The binder covers a surface of a NIPSNAP domain-containing protein from Chloroflexota that is made up of a long loop, the helix that follows it and part of a nearby strand. All structures and outcomes described here are computed predictions, and none comes from an experiment.

Target sequence: MFLIRRSFKIQQGKAREAAEIITQIGRGYESLDQRRPVRVYLSGTTVPGPADTVYMEWTEEALMSAYREGNEAPDWLLDLFGKLEKIQISTEIEFFEMYSGQ

Starting binder, a 91-residue helical minibinder: NVYRYALAIKYDFKEGQKIYKELKELVDVSETALFFAMHEVFQKYFQKIYDEVMKKTEGIEDKKEIEKIIKKIIKKYGEIKRKETLELLLQ

The two are predicted to dock like this:
């Protein structure tokens, strides 16, 4: 079992707006059956942590290419990425093998 | 700018699918091995592609011309990414 985390550095003061868009992207991927349930996190506002940062996390049983046959990027999903880009500074992705996954 | 970014992602995704299919047929490797190689190579080019798209389409309003420019950029980087990914798989 693997945990995948994408981090988004967001323009100052816009983390909640970004989180709304990122959640819609996550629900979009779920509706396309291309990701397991997505969770979105904020920190640095109501809890300690990096300011203006949003995280998207999901799990997978195997790490498989997003370019694999059967995956799609419909226009409505691409439009959400376009909206996010207007307020996104940068993004990174991390992969973790879950230690206690037996 | 939403239009240009969305269109760049669209064609970059399509090019990635072409590369995935071609390399999976060309090299007998596991799904995980192909994933790791594509990730290792492709991550180096996402920002470069975006930057070049925005620069070369700056001030252009004709959507067909914008699309043509984006497709040319994506194909150029696609050839580089395919070559580097294949080289990594053959190590």
């Amino acid at each position: 079992m693997f945990l995948i985390r994408r981090s988004f550095k967001i323009q100052q003061g816009k983390a909640r707006e970004a989180a709304e868009i990122i959640t819609q992207i996550g629900r979009g991927y779920e509706s396309l059956d291309q990701r397991r349930p997505v969770r979105v996190y904020l920190s640095g506002t109501t809890v300690p942590g990096p300011a203006d940062t949003v995280y998207m996390e999901w799990t997978e049983e195997a790490l498989m290419s997003a370019y694999r046959e059967g995956n799609e990027a419909p226009d409505w999903l691409l439009d959400l990425f376009g909206k996010l880009e207007k307020i996104q500074i940068s993004t990174e992705i991390e992969f973790f093998e879950m230690y206690s996954g037996q | 700018n939403v239009y240009r970014y969305a269109l760049a992602i669209k064609y970059d995704f399509k090019e990635g699918q072409k590369i995935y299919k071609e390399l999976k047929e060309l090299v007998d490797v596991s799904e995980t091995a192909l994933f790791f190689a594509m990730h290792e190579v492709f991550q180096k080019y996402f920002q470069k592609i975006y930057d070049e798209v925005m620069k070369k389409t700056e001030g252009i309003e004709d959507k067909k011309e914008i699309e043509k420019i984006i497709k040319k950029i994506i194909k150029k980087y696609g050839e580089i990414k395919r070559k580097e990914t294949l080289e990594l798989l053959l190590q």

The binder's first helix lays V2, Y5, A6, I9 and K10 along the target helix between D75 and K86, then brings F13, Q17 and Y20 to the target loop around Y67. Its second helix also reaches Y67 and covers the target's L63, M64 and F95. Each design changes the binder and is compared with the reference, the best design so far, which is initially the starting sequence.

## Design 1: F13L

F13L replaces a first-helix ring that rests against the target's Y67, N71, E72 and A73. The design ranks worse. Leucine still reaches Y67 and A73 but misses N71 and E72, and the binder's E31 loses touch with target M64. The smaller side chain probably cannot span the loop as the ring does.

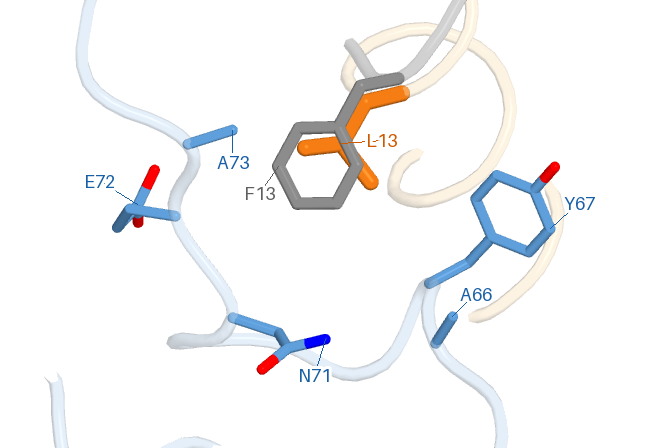
F13L beside target A66, Y67 and N71 to A73, with the old side chain gray, the new one orange and the target's residues blue. In every panel, a dashed line is a polar contact in that particular model; the text counts only contacts that most of the models share.

## Design 2: K14I/K81M

K14I/K81M makes two lysines hydrophobic, in the first and third helices, neither with a lasting target contact. The pair is predicted to be neutral and is not kept. The new side chains also stay off the target. Hydrogen bonds appear elsewhere, from binder D12 to target Y67 and from binder Q17 to the backbone of target R68, without lifting the rank.

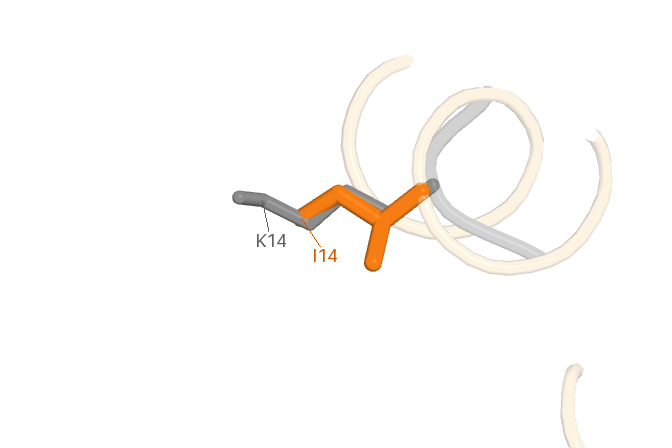
K14I, with no target residue near enough to draw.

## Design 3: A6Y/F35W

A6Y/F35W enlarges A6, which touches target L78, and the second helix's F35, which lies against target L63, M64, S65 and F95. The modelled interface deteriorates sharply, and the binder can no longer be placed reliably. Crowding at either site is plausible, but the two effects cannot be separated.

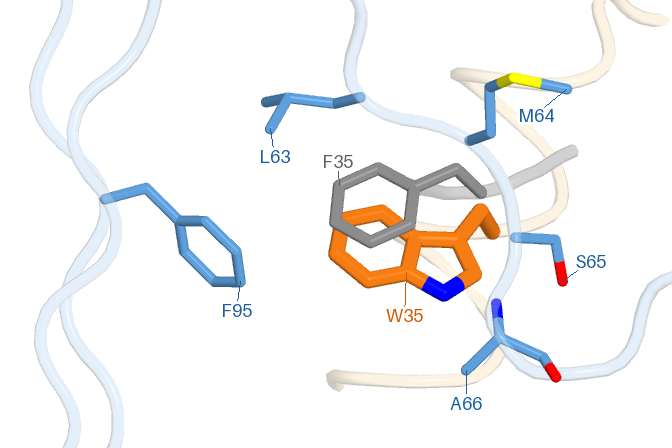
F35W with target L63 to A66 and F95.

## Design 4: V2I

V2I adds a carbon at the start of the first helix, where valine meets the target's G82 and K86. The rank is essentially unchanged, so the reference stands. Isoleucine keeps both contacts and also reaches target K83, but extra nonpolar surface seems to be worth little at this lysine-rich edge.

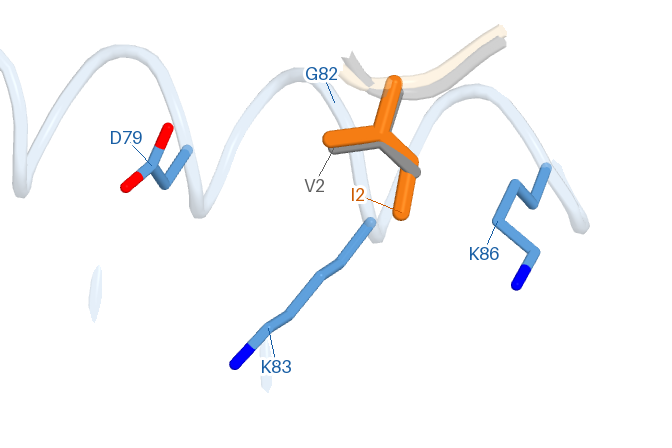
V2I with target D79, G82, K83 and K86.

## Design 5: Q17W

Q17W replaces a first-helix glutamine that leans on target Y67 and hydrogen-bonds to the backbone of target N71. This is predicted to be severely damaging, and no trustworthy binding mode emerges. A bulky indole probably cannot fit where the slender amide reaches the loop's backbone.

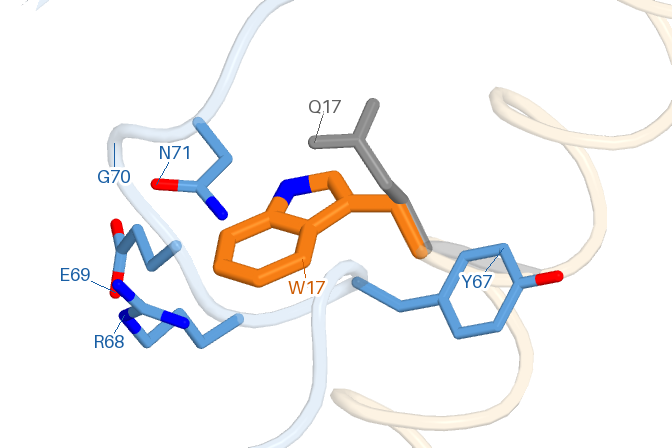
Q17W laid onto the reference pose, with target Y67 to N71.

## Design 6: F13H/G16W

F13H/G16W alters the ring that spans target Y67 and N71 to A73, along with a glycine one turn later that only grazes Y67. The design ranks far worse, with its position on the target uncertain. Histidine is smaller and more polar than phenylalanine, and tryptophan may collide with the loop, so either could be responsible.

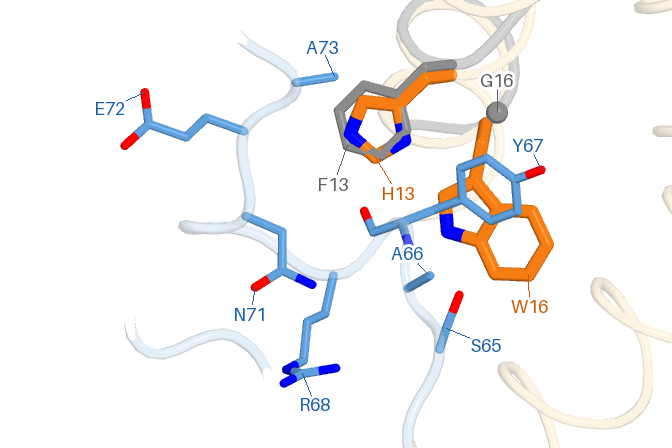
F13H/G16W laid onto the reference pose, with target S65 to R68 and N71 to A73.

## Design 7: F35H/Y50A

Both changes in F35H/Y50A fall in the second helix. F35 covers target L63, M64, S65 and F95, while Y50 touches and hydrogen-bonds to target E85. Together they are predicted to be deleterious. H35 keeps the same neighbours, A50 loses the target, and the binder's F36 picks up target F95. A polar ring may suit this greasy patch poorly, although removing the tyrosine could also contribute.

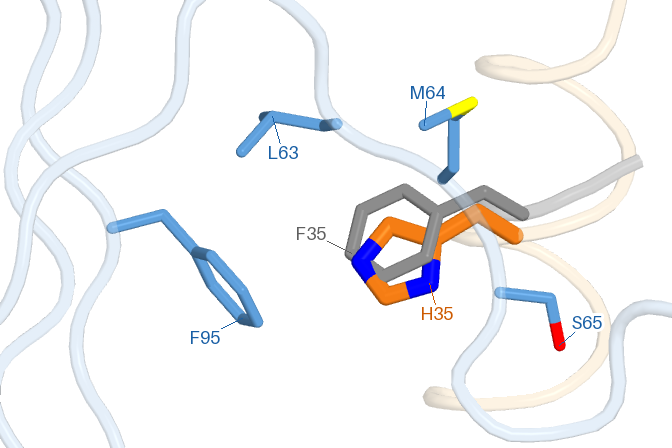
F35H with target L63, M64, S65 and F95.

## Design 8: E31S/F35Y

E31S/F35Y shortens the second-helix glutamate lying against target M64 and adds a hydroxyl to the ring covering target L63 to S65 and F95. The modelled interface deteriorates greatly, leaving no dependable arrangement to inspect. Burying a hydroxyl could be costly, as could losing the glutamate, and this pair alone cannot distinguish them.

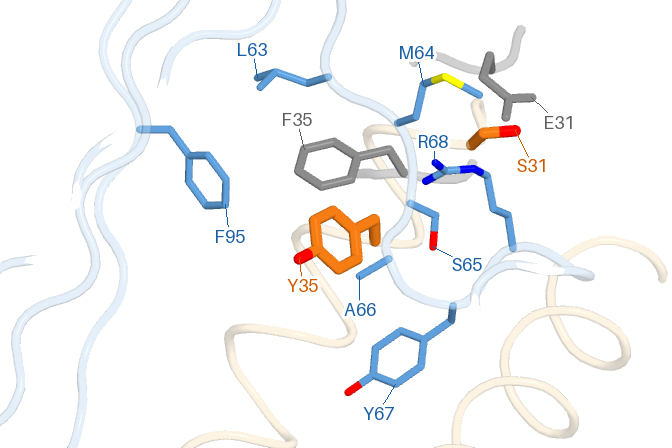
E31S/F35Y with target L63 to R68 and F95.

## Design 9: Y20F

Y20F removes the hydroxyl from a first-helix tyrosine that sits against target S65, Y67 and R68. The change is predicted to be damaging. F20 keeps S65 and Y67 but loses R68, and contacts shift along the helix. The binder's Q17 loses its backbone hydrogen bond, F13 leaves target A73, Y5 trades target F81 for K86, and V2 gains target D79 and K83. The hydroxyl may therefore help seat the whole helix.

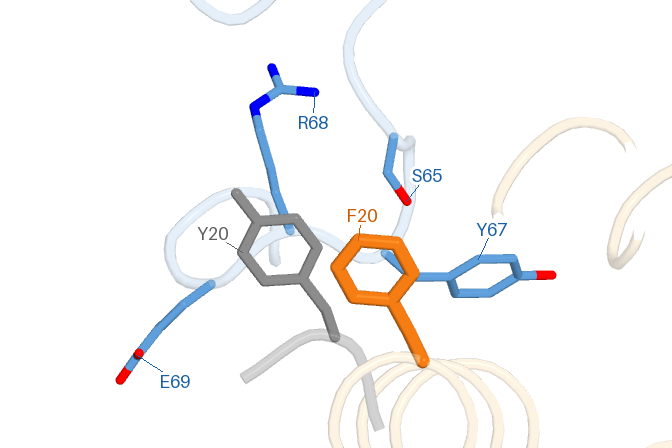
Y20F with target S65, Y67, R68 and E69.

## Design 10: F42M

F42M exchanges a second-helix ring that touches target Y67 for a flexible chain. It is predicted to be tolerated, without a gain, and is not carried forward. Methionine still meets Y67, suggesting that a nonpolar contact is enough here. The binder's Y50 comes away from target E85 at no evident cost.

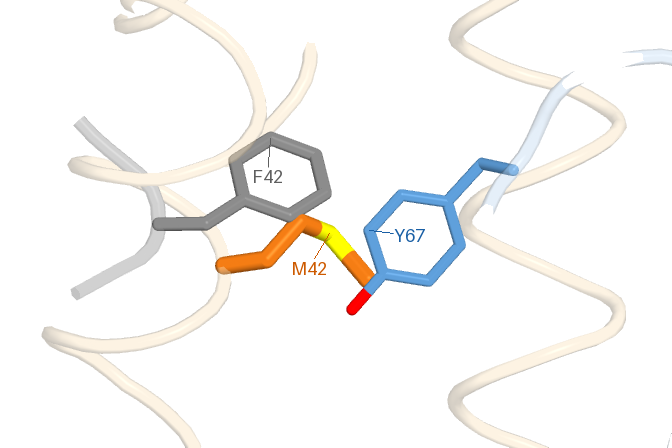
F42M with target Y67.

## Design 11: V2R/Y5L

V2R/Y5L alters the start of the first helix, where V2 touches target G82 and K86, and Y5 covers target F81, G82 and E85. The pair ranks worse. R2 forms a salt bridge with target D79 and touches G82 and K83, but brings its positive charge close to the target's K83 and K86. L5 retains only E85, to which binder Y50 no longer hydrogen-bonds. Repulsion, reduced packing or both may outweigh the new bridge.

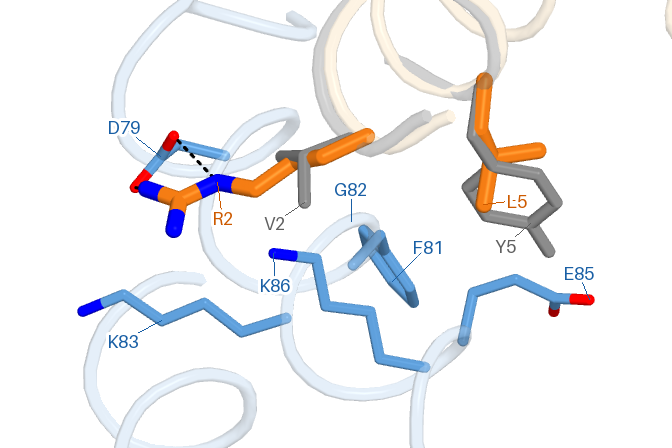
V2R/Y5L with target D79, F81 to K83, E85 and K86.

## Design 12: Y50F/E87K

Y50F/E87K removes the hydroxyl that bonds to target E85 and reverses a third-helix charge with no regular target partner. The result is predicted to be neutral, and the reference stays. Neither new residue holds a contact with the target, so the link to E85 appears dispensable.

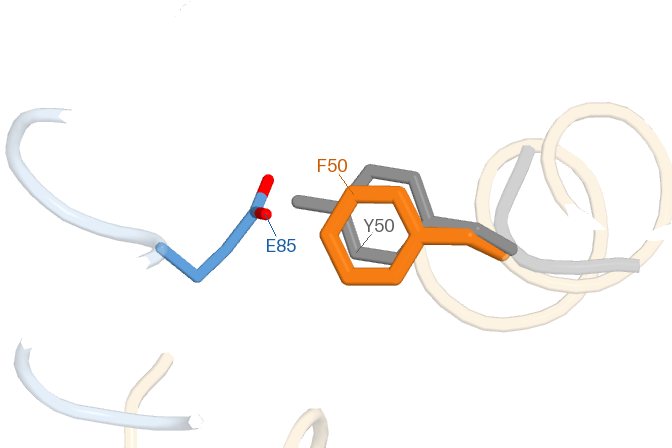
Y50F with target E85.

## Design 13: Y5N/G16M

In the first helix, Y5N/G16M replaces the ring over target F81, G82 and E85 and the glycine that brushes target Y67. The combination is predicted to be strongly deleterious, and the binder finds no well-defined placement. Asparagine may cover too little of the target helix, or methionine may crowd the loop, but neither is tested alone.

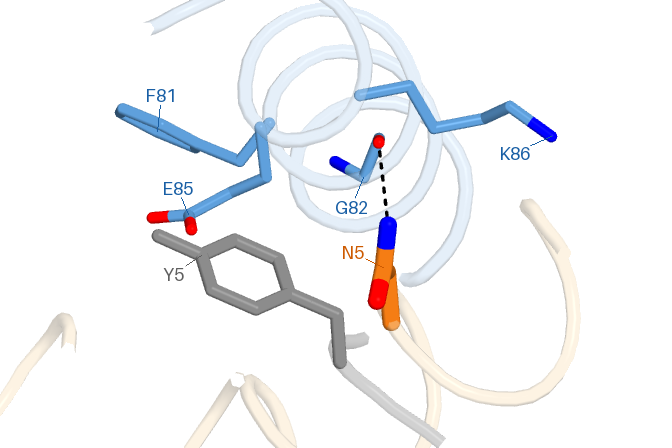
Y5N with target F81, G82, E85 and K86.

## Design 14: E31S

E31S now comes by itself, shortening the side chain that rests on target M64. The design ranks far worse and yields no reliable complex. This change could thus account for the result of E31S/F35Y, leaving the effect of F35Y unknown. The M64 contact hardly explains so large a loss. Attraction to the nearby target R68 might contribute, although the reference shows no salt bridge there.

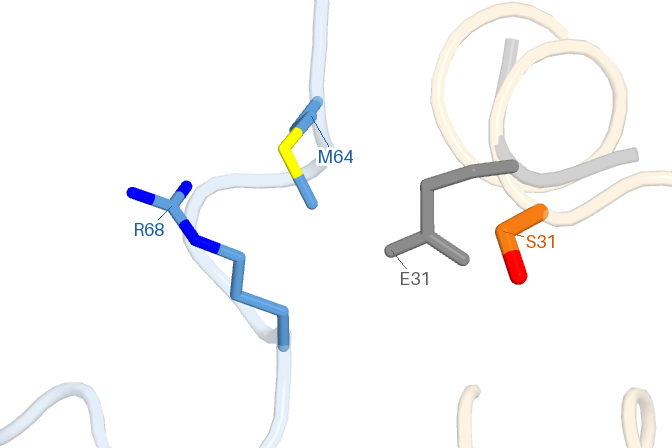
E31S laid onto the reference pose, with target M64 and R68.

## Design 15: I9L

I9L moves the branch point of a first-helix side chain nestled against target L78 and F81. The modelled interface improves, and this design becomes the reference. Leucine has the same partners, so the contacts alone do not explain the gain. Its shape may fit them more comfortably, and it generally favors a helix more than isoleucine does.

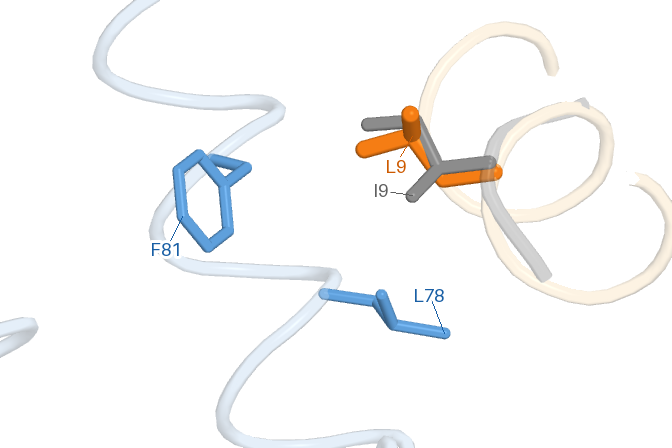
I9L with target L78 and F81.

## Design 16: Y20L/F35L

Y20L/F35L replaces two rings, Y20 against target S65, Y67 and R68, and F35 against target L63 to S65 and F95. Relative to the new reference, this is predicted to be highly damaging. No convincing docking remains. Leucine may lack the reach and flat face needed at one or both sites.

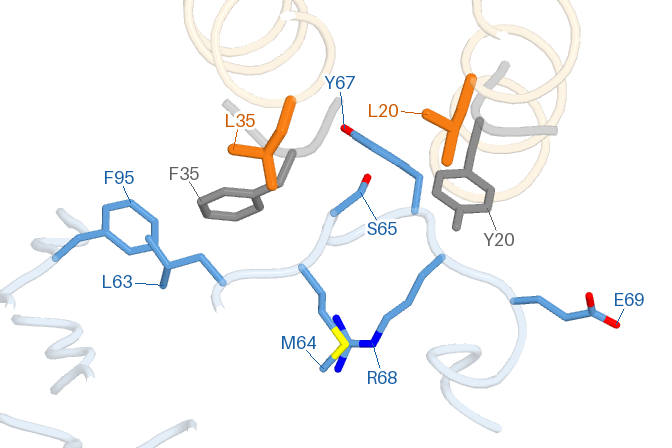
Y20L/F35L with target L63 to S65, Y67 to E69 and F95.

## Design 17: A6G

A6G removes the first-helix methyl group that touches target L78. The modelled interface deteriorates. Glycine makes only a glancing contact with L78, and the cost probably reflects both lost packing and a less stable helix.

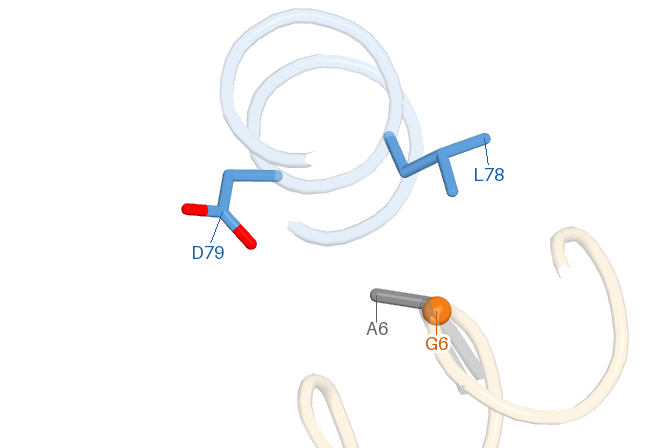
A6G with target L78 and D79.

## Design 18: L9Y

L9Y puts an aromatic ring where leucine meets target L78 and F81. The design ranks far worse. Tyrosine still touches both, so lost contacts are not the explanation. Given that isoleucine and leucine each do better, the site probably prefers a compact aliphatic group to a longer ring with a polar tip.

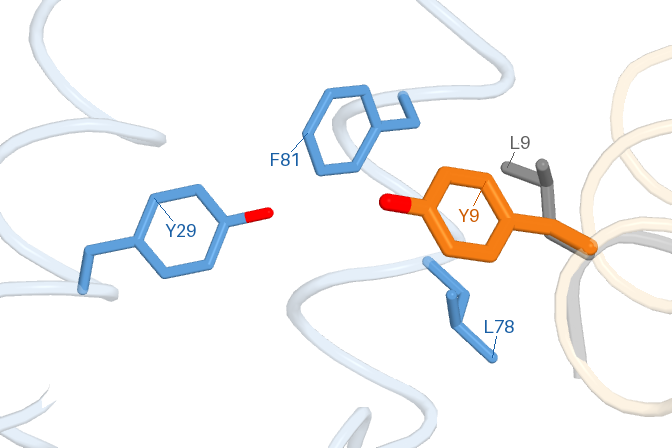
L9Y with target Y29, L78 and F81.

## Design 19: Q47N/I74M

Q47N/I74M changes residues in the second and third helices, neither of which is in sustained contact with the target. The pair is predicted to be beneficial and becomes the reference. N47 and M74 also stay off the target, so the contacts offer no explanation. An effect on the binder's own fold is possible, and neither change can be credited individually.

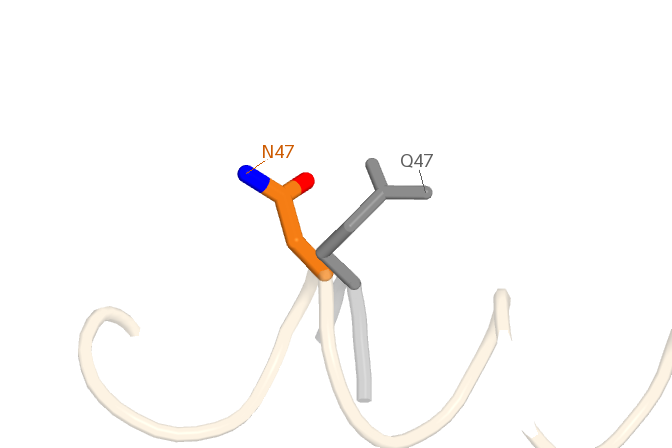
Q47N, with no target residue near enough to draw.

## The final design and what the target wants

The best design overall is I9L/Q47N/I74M. It ranks far better than the start, with a confidently predicted interface.

Final sequence: NVYRYALALKYDFKEGQKIYKELKELVDVSETALFFAMHEVFQKYFNKIYDEVMKKTEGIEDKKEIEKIIKKIMKKYGEIKRKETLELLLQ

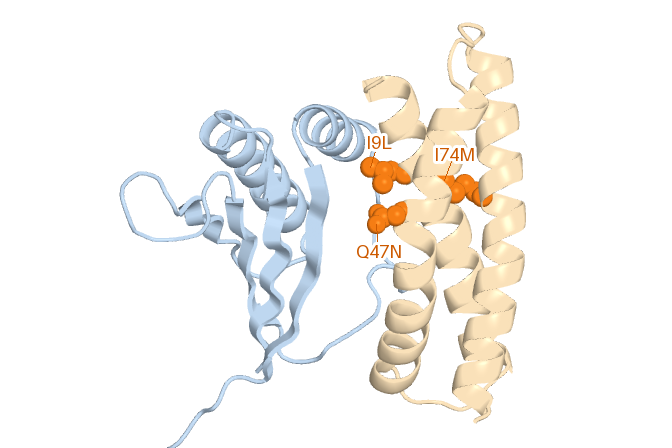
The final complex, with the target pale blue, the binder pale orange and the side chains that differ from the start as orange spheres.

Along the target helix, the predictions favor close nonpolar packing: leucine at binder position 9 against L78 and F81, ahead of isoleucine and well ahead of tyrosine, and alanine over glycine at 6. The binder's Y5 is worth keeping, though it is only changed in pairs, while position 2 accepts valine or isoleucine. The salt bridge from binder K10 to target D75 persists but is untested.

Around the target's Y67, the predictions favor phenylalanine at binder position 13 to span the loop, glutamine at 17 to bond to its backbone, and tyrosine at 20 with its hydroxyl intact. Position 42 accepts phenylalanine or methionine. Over target L63, M64 and F95, they favor glutamate at binder position 31 and, on the evidence of paired changes only, phenylalanine at 35. The binder's F36, M38 and H39 complete the second helix's contacts and are never varied, whereas Y50 has no lasting contact in the final model.

The changes to avoid, by these predictions, are trimming binder positions 6, 13, 20 or 31 and putting large rings at 9 or 17. Bulk at 6 or 16 and a positive charge at 2, beside the target's lysines, also look unfavorable, though less certainly, because each is seen only alongside another change.